A binder at this site faced two kinds of chemistry side by side: nonpolar leucine and phenylalanine side chains that could be shielded from water, and loops whose hydroxyls, charges and backbone groups needed polar partners once covered. The target was a DUF3630 family protein from Pseudomonadota, possibly one domain of it, and the binder was an antibody Fv. All structures here were computed rather than measured, so every effect on binding was a prediction.

Target sequence: MAKTYLFLKPSELPLSASDLSAESVSPIGAEEVATCLKQALPSLAWSSPTEASGETENGWVEFSQPGEGSTRSLALRCSLRSDYSSLVQSLCDRFGWVAFDQTPMMFQPHRIPTAV

Starting design: VH: QVQLPESGPRLVKPSETLSLTCSVSGESINSNGKIWTWIRQHPGKGLEWIGNIYPNGETNYSPSLKTRLTISIDTSKNQFYLRLNSATAADTAVYYCARFDFRFSEELPLYYYIAVWGQGTTVTVSS VL: DIVMTQSPLSLPVTPGEPASISCRSSQSLVNIGGNYSLDWYLQKPGQSPQLLIYLYSKRASGVPDRFSGSGSGTYFTLKISRVEAEDVGVYYCMQNVQKPPTFGQGTKVEIK

The two are predicted to dock like this:
Amino acid sequence: MAKTYLFLKPSELPLSASDLSAESVSPIGAEEVATCLKQALPSLAWSSPTEASGETENGWVEFSQPGEGSTRSLALRCSLRSDYSSLVQSLCDRFGWVAFDQTPMMFQPHRIPTAV
Amino acid sequence: QVQLPESGPRLVKPSETLSLTCSVSGESINSNGKIWTWIRQHPGKGLEWIGNIYPNGETNYSPSLKTRLTISIDTSKNQFYLRLNSATAADTAVYYCARFDFRFSEELPLYYYIAVWGQGTTVTVSS
Amino acid sequence: DIVMTQSPLSLPVTPGEPASISCRSSQSLVNIGGNYSLDWYLQKPGQSPQLLIYLYSKRASGVPDRFSGSGSGTYFTLKISRVEAEDVGVYYCMQNVQKPPTFGQGTKVEIK
Repeated sequence: MAKTYLFLKPSELPLSASDLSAESVSPIGAEEVATCLKQALPSLAWSSPTEASGETENGWVEFSQPGEGSTRSLALRCSLRSDYSSLVQSLCDRFGWVAFDQTPMMFQPHRIPTAV
Repeated sequence: QVQLPESGPRLVKPSETLSLTCSVSGESINSNGKIWTWIRQHPGKGLEWIGNIYPNGETNYSPSLKTRLTISIDTSKNQFYLRLNSATAADTAVYYCARFDFRFSEELPLYYYIAVWGQGTTVTVSS
Repeated sequence: DIVMTQSPLSLPVTPGEPASISCRSSQSLVNIGGNYSLDWYLQKPGQSPQLLIYLYSKRASGVPDRFSGSGSGTYFTLKISRVEAEDVGVYYCMQNVQKPPTFGQGTKVEIK
């Protein structure tokens, strides 16, 4: 069993969930994701240009980008048994991403997560 | 089972305010990922989205109705409301409250769909 | 606003035969994820609308597999492989890619 977080790169911050659209989100390409994740999580093993996994302080993680070519999202699959919210928040803070968990709660840079 | 009964006056005079209540039963109106919505259906015509309200009070309104429209929420009563000022005959319709669900998956990021509809209430604007 | 145009507006059918409804949008319905935010709703006589298809091709819970959705960009189709008597009513497409969400005019499906 796993839980999923979804990361997006907003065109402007802060982003209200009610303003979410194709116009309020920028592409987040595989090269950009790889650069960002290698900086933040250098121990990840890359099985393809769009898939990486490994152990973190928070537990096991699997990152992937669905679809081909340039994409607008990054998925994090992780263990139900561990709390990954601090990792998710740190990635948002560092790279200017927003993230959603499955409840859903929205994470933004330097802000407390809010219910959608 | 979630139900969204609408209530309010069935007859409204022109220039008066059309006011409706949606009483949410079977779940908390303050549930994450649920977006409380008003939709109407004009006689013999199709559906028109009016506006919505998030549990945190944020709203979106149809541009054509925005100047006359207020949607509000009362989490303690588990209700949300529609007020449409300066009613005209063009506002005669069946009014539905509805629940949009905010969802995502690994393969299918962020999506909204109407998961639950109320039974609808007919409001007639006539002198 | 994105204009949604359905065709046909009236569709008489014979039970057991296939049916097809089209929906055209004035703009692309591609969403953030590269999918299409196009839904299909059925309003049976005397009832409120109910969700059939979301994300242009995904069946809602409890919807029989005789219903299928397809399309891309600005043109989408709902197909019923073998129409049953319970399938009568008005079918609406709806876009939810930008505000305000907008509906097609409806297609009335009835037994001829």

Residues were numbered sequentially along each chain, without an antibody numbering scheme. At the start, CDR-H3 laid VH Phe102, Phe104 and Leu110 across a patch around target Leu6, Leu20 and Phe100. CDR-H2 met target Ser16 and Ser18, while VH Gly33 hydrogen-bonded to target Val116, backbone to backbone.

## Step 1: VH L110M and VL K99G

VH Leu110 rested against target Leu6, Leu8, Leu20 and Phe100, and VL Lys99 hydrogen-bonded to the backbone of target Ser18. The mutations left the modelled interaction about the same and were not kept. Methionine held only Leu20, and glycine made no lasting contact. New CDR-H2 contacts with target Ser16, Ala115 and Val116 may have compensated.

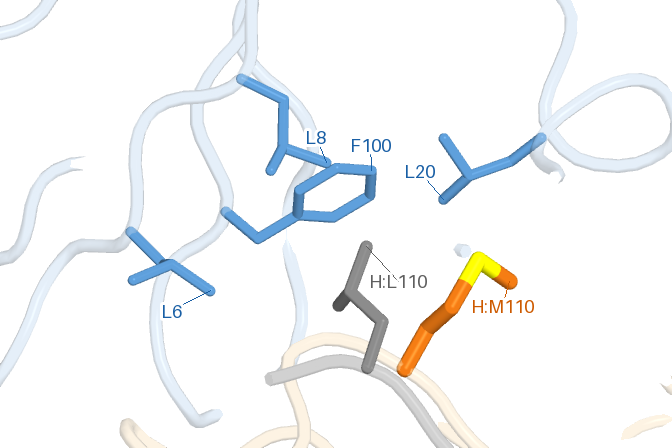
VH L110M, with the old side chain gray, the new one orange, and target Leu6, Leu8, Leu20 and Phe100 blue. Throughout, dashed lines are the polar contacts of just the one model drawn; the discussion ignores those that don't recur across predictions.

## Step 2: VH F102K and VH L110I

VH Phe102 touched target Leu20, Phe100, Pro104 and Val116, sharing the nonpolar patch with VH Leu110. Replacing both brought a large predicted loss, and the starting design stayed. The complex could not be placed reliably, so no new contacts could be read. A charge on this greasy surface, a β-branched neighbour, or the combination may have spoiled the fit.

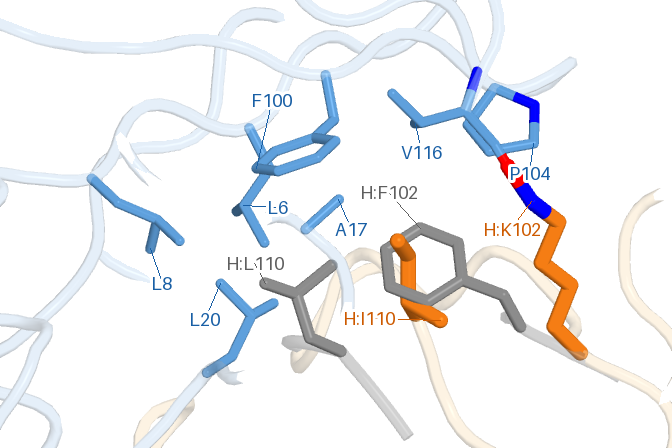
VH F102K and L110I with target Leu6, Leu20, Phe100, Pro104 and Val116.

## Step 3: VH F104Y and VL V97I

VH Phe104 lay against target Thr4, Leu6, Phe100, Asp101 and Gln102, whereas VL Val97 only grazed target Ser21. The pair was predicted to destabilize the complex and was dropped. Tyrosine hydrogen-bonded to the Leu6 backbone but lost Phe100, and isoleucine remained peripheral. Perhaps the bond did not repay the cost of stripping water from the hydroxyl, although neither mutation was tested alone.

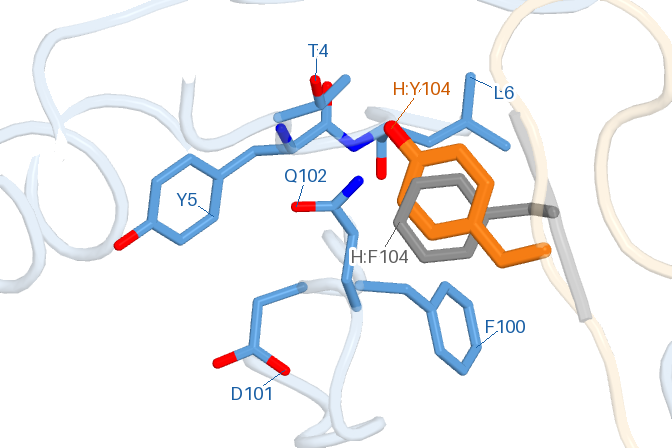
VH F104Y among target Thr4, Leu6, Phe100, Asp101 and Gln102.

## Step 4: VH N60D and VH F102R

VH Asn60 brushed target Ser18, and VH Phe102 covered the nonpolar patch. By the score this variant was level with the starting design, which was retained. Aspartate stayed marginal, while arginine kept contact with target Leu20 and hydrogen-bonded to the backbone of target Ala17. That bond may have offset lost packing, so positive charge alone seemed unlikely to explain step 2.

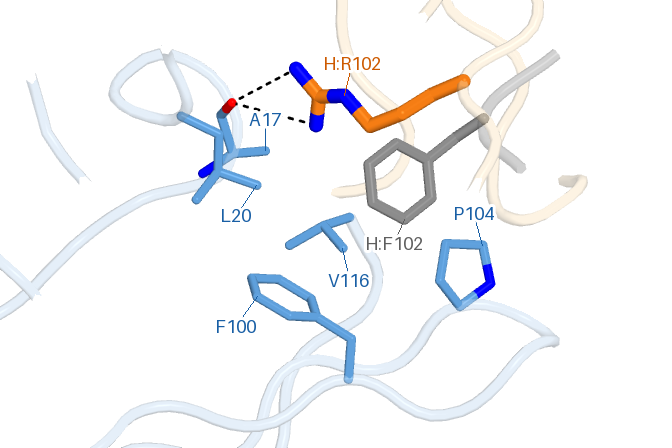
VH F102R with target Ala17, Leu20, Phe100, Pro104 and Val116.

## Step 5: VH N32S and VL I32Y

VH Asn32 in CDR-H1 skimmed target Thr103 to Met105, Ala115 and Val116. VL Ile32 in CDR-L1 sat against target Leu20, Ser21, Val25 and Arg72. No clear predicted gain or loss followed, and neither mutation was kept. Serine leaned on Thr103, while tyrosine traded Leu20 and Ser21 for target Leu8 and a backbone hydrogen bond to Arg72. CDR-H3 also lost some packing, so the exchanges probably cancelled.

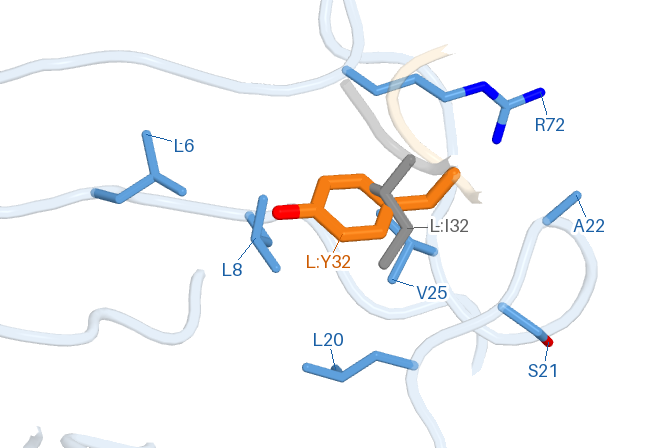
VL I32Y beside target Leu8, Leu20, Ser21, Val25 and Arg72.

## Step 6: VH N60K and VH E107I

VH Asn60 scarcely reached target Ser18, and VH Glu107 in CDR-H3 had no regular target partner. The modelled interaction was essentially unchanged, leaving the starting design in place. Lysine lay along Ser18 and formed a salt bridge with target Asp19, while isoleucine stayed unengaged. Water competes well for exposed charges, which may explain why the bridge brought no evident benefit.

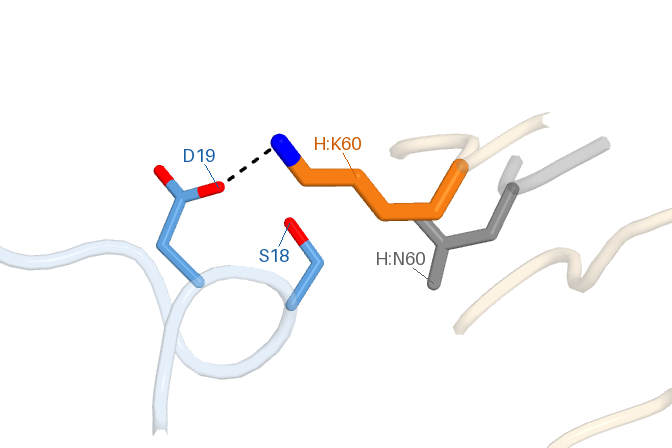
VH N60K near target Ser18 and Asp19.

## Step 7: VH N32S and VL G33L

VH Asn32 made only glancing contacts around target Pro104 and Ala115, and VL Gly33 in CDR-L1 made no persistent ones. Together these mutations were predicted to stabilize the complex, and both entered the best design so far. Serine now hydrogen-bonded to the backbones of target Pro104 and Val116 and pressed against Pro104 and Ala115. Leucine lightly touched target Leu6, Leu8, Arg72 and Ser73. Either the new bonds or the added nonpolar surface could have helped; the same serine had brought no net gain with its partner in step 5.

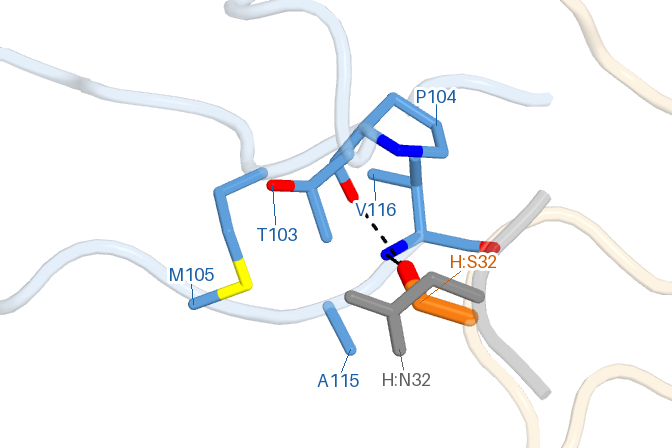
VH N32S with target Thr103, Pro104, Met105, Ala115 and Val116.

## Step 8: VH S32V and VH K34Y

VH Ser32 bonded to the target backbone at Pro104 and Val116, while nearby VH Lys34 had no stable target contact. This variant was inferior by the score and was set aside. Valine exchanged the hydrogen bonds for packing across target Thr103, Pro104 and Ala115, and VL Leu33 settled against target Leu6. Tyrosine found no partner. These contacts did not reveal which mutation was responsible.

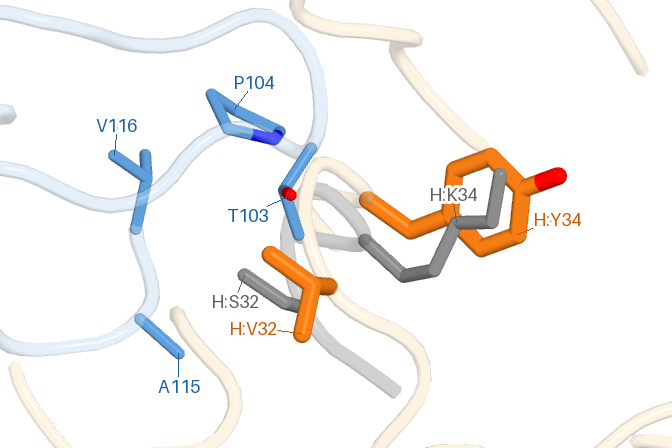
VH S32V and K34Y with target Thr103, Pro104, Ala115 and Val116.

## Step 9: VH S32V and VH S105E

VH Ser32 again began with its bonds to the target backbone, and VH Ser105 in CDR-H3 had no consistent contact. The result was a large predicted gain, and both mutations were carried forward. Valine and VL Leu33 made the same contacts as in step 8, while glutamate just reached target Gln102. The contrast therefore pointed to the accompanying mutations: K34Y may have hurt, S105E may have helped, or both. The contacts did not explain so large a difference.

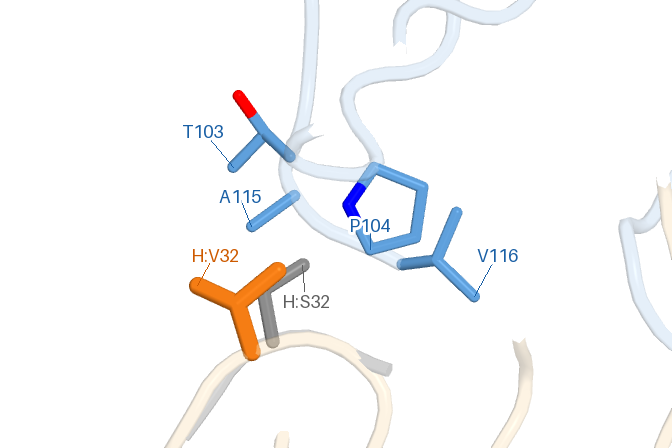
VH S32V beside target Thr103, Pro104, Ala115 and Val116.

## Step 10: VH F102L

The ring of VH Phe102 spanned target Leu20, Phe100, Pro104 and Val116. With leucine the modelled interaction got weaker, so phenylalanine stayed. Leucine kept Pro104 and Val116 but lost Leu20 and Phe100. Reach probably mattered here, since the longer arginine of step 4 had still touched Leu20 and had added a hydrogen bond.

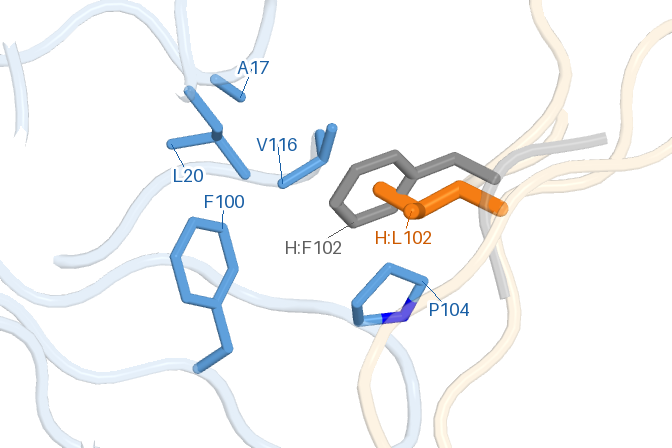
VH F102L among target Ala17, Leu20, Phe100, Pro104 and Val116.

## Step 11: VH Y54H

VH Tyr54 in CDR-H2 leaned on target Ser18 and Val116. Histidine was superior by the score and joined the best design so far. It rested on target Ala17 and hydrogen-bonded to Ser18. Around it, VH Asn52 gained a bond to Ser18 and VH Asn60 one to target Ser16, although VH Glu58 gave up its bond to Ser18. The smaller polar ring probably allowed a better hydrogen-bond network along this serine-rich loop.

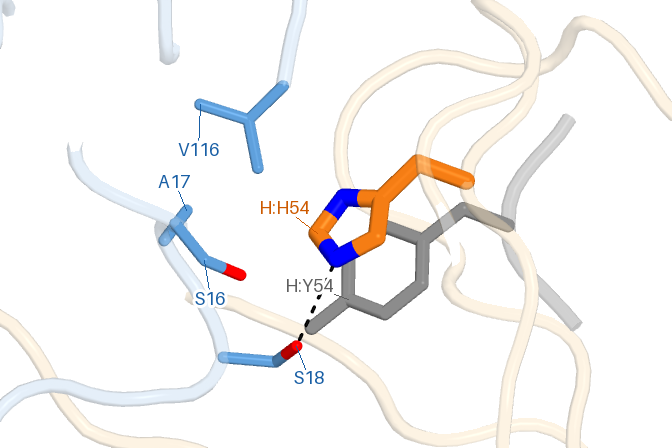
VH Y54H with target Ser16, Ala17, Ser18 and Val116.

## Step 12: VH V32S

VH Val32 was nestled against target Thr103, Pro104 and Ala115. Returning to serine was predicted to destabilize the complex, and valine was retained. Serine recovered its bonds to the backbones of target Pro104 and Val116 but lost packing against Thr103 and Pro104. The new bonds from VH Asn52 and Asn60 also disappeared. This single mutation suggested that, in this background, valine's nonpolar fit was worth more than serine's hydrogen bonds, and it made K34Y the likelier cause of the loss in step 8.

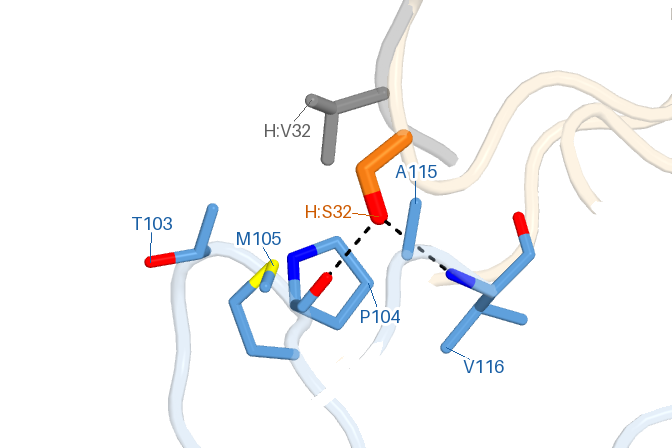
VH V32S near target Thr103, Pro104, Met105, Ala115 and Val116.

## Step 13: VH E58L and VH E106Y

VH Glu58 touched and hydrogen-bonded to target Ser16, and VH Glu106 formed a salt bridge with target Arg77. The modelled interaction got far weaker, and the pair was discarded. The binder shifted, bringing leucine to target Met105 and Ala115 and tyrosine to target Pro66 and Arg77, while VH Val32 left its former partners. One or both glutamates probably helped set the orientation through polar pairing that the replacements did not reproduce.

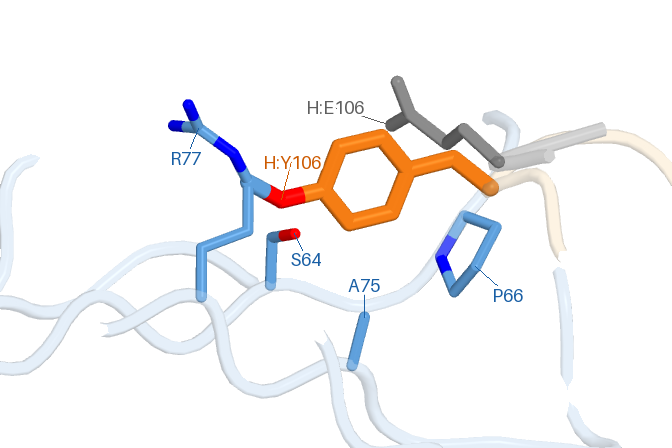
VH E106Y with target Ser64, Pro66, Ala75 and Arg77, the old binder superimposed on the new pose.

## Step 14: VL N35R

VL Asn35 in CDR-L1 had no sustained contact with the target. Arginine was predicted to leave the stability of the complex about the same and was not adopted. It also found no partner, probably because the position lay too far from the target surface.

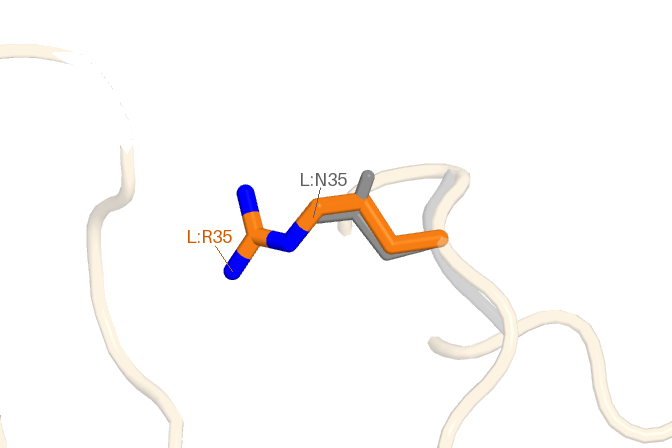
VL N35R, with no target residue close enough to be drawn.

## What the predictions favored

The best design overall came from step 11 and carried VH N32V, Y54H and S105E with VL G33L. It was far superior to the start by the score, and its interface was modelled with confidence.

Final design: VH: QVQLPESGPRLVKPSETLSLTCSVSGESINSVGKIWTWIRQHPGKGLEWIGNIHPNGETNYSPSLKTRLTISIDTSKNQFYLRLNSATAADTAVYYCARFDFRFEEELPLYYYIAVWGQGTTVTVSS VL: DIVMTQSPLSLPVTPGEPASISCRSSQSLVNILGNYSLDWYLQKPGQSPQLLIYLYSKRASGVPDRFSGSGSGTYFTLKISRVEAEDVGVYYCMQNVQKPPTFGQGTKVEIK

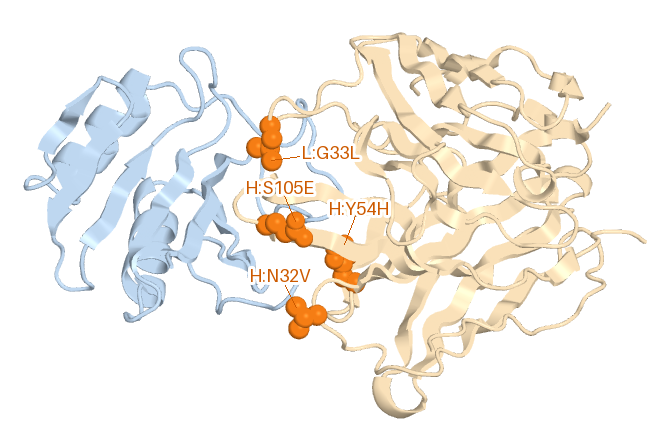
The whole final complex, with the target pale blue, the binder pale orange and the side chains that differ from the start as orange spheres.

The predictions favored a nonpolar centre, with VH Phe102, Phe104 and Leu110 covering the patch around target Leu6, Leu20 and Phe100, flanked by VL Ile32 and Leu33. At VH position 32 they preferred a compact nonpolar side chain against target Thr103, Pro104 and Ala115, beside the backbone bond from VH Gly33. At the edges they favored polar partners: VH Asn52, His54, Glu58 and Asn60 for target Ser16 and Ser18, and VH Glu106 for target Arg77. VH His54 and Val32 had support from single mutations, whereas VH Glu105 and VL Leu33 arrived only in pairs.

The predictions argued against shortening VH Phe102 to leucine. On the less specific evidence of paired mutations, they also disfavored VH Lys102 with Ile110, tyrosine at VH position 34 or 104, and replacing VH Glu58 and Glu106 together with leucine and tyrosine. An extra hydrogen bond or salt bridge did not guarantee a predicted gain; the favored designs combined polar contacts with a well-packed centre.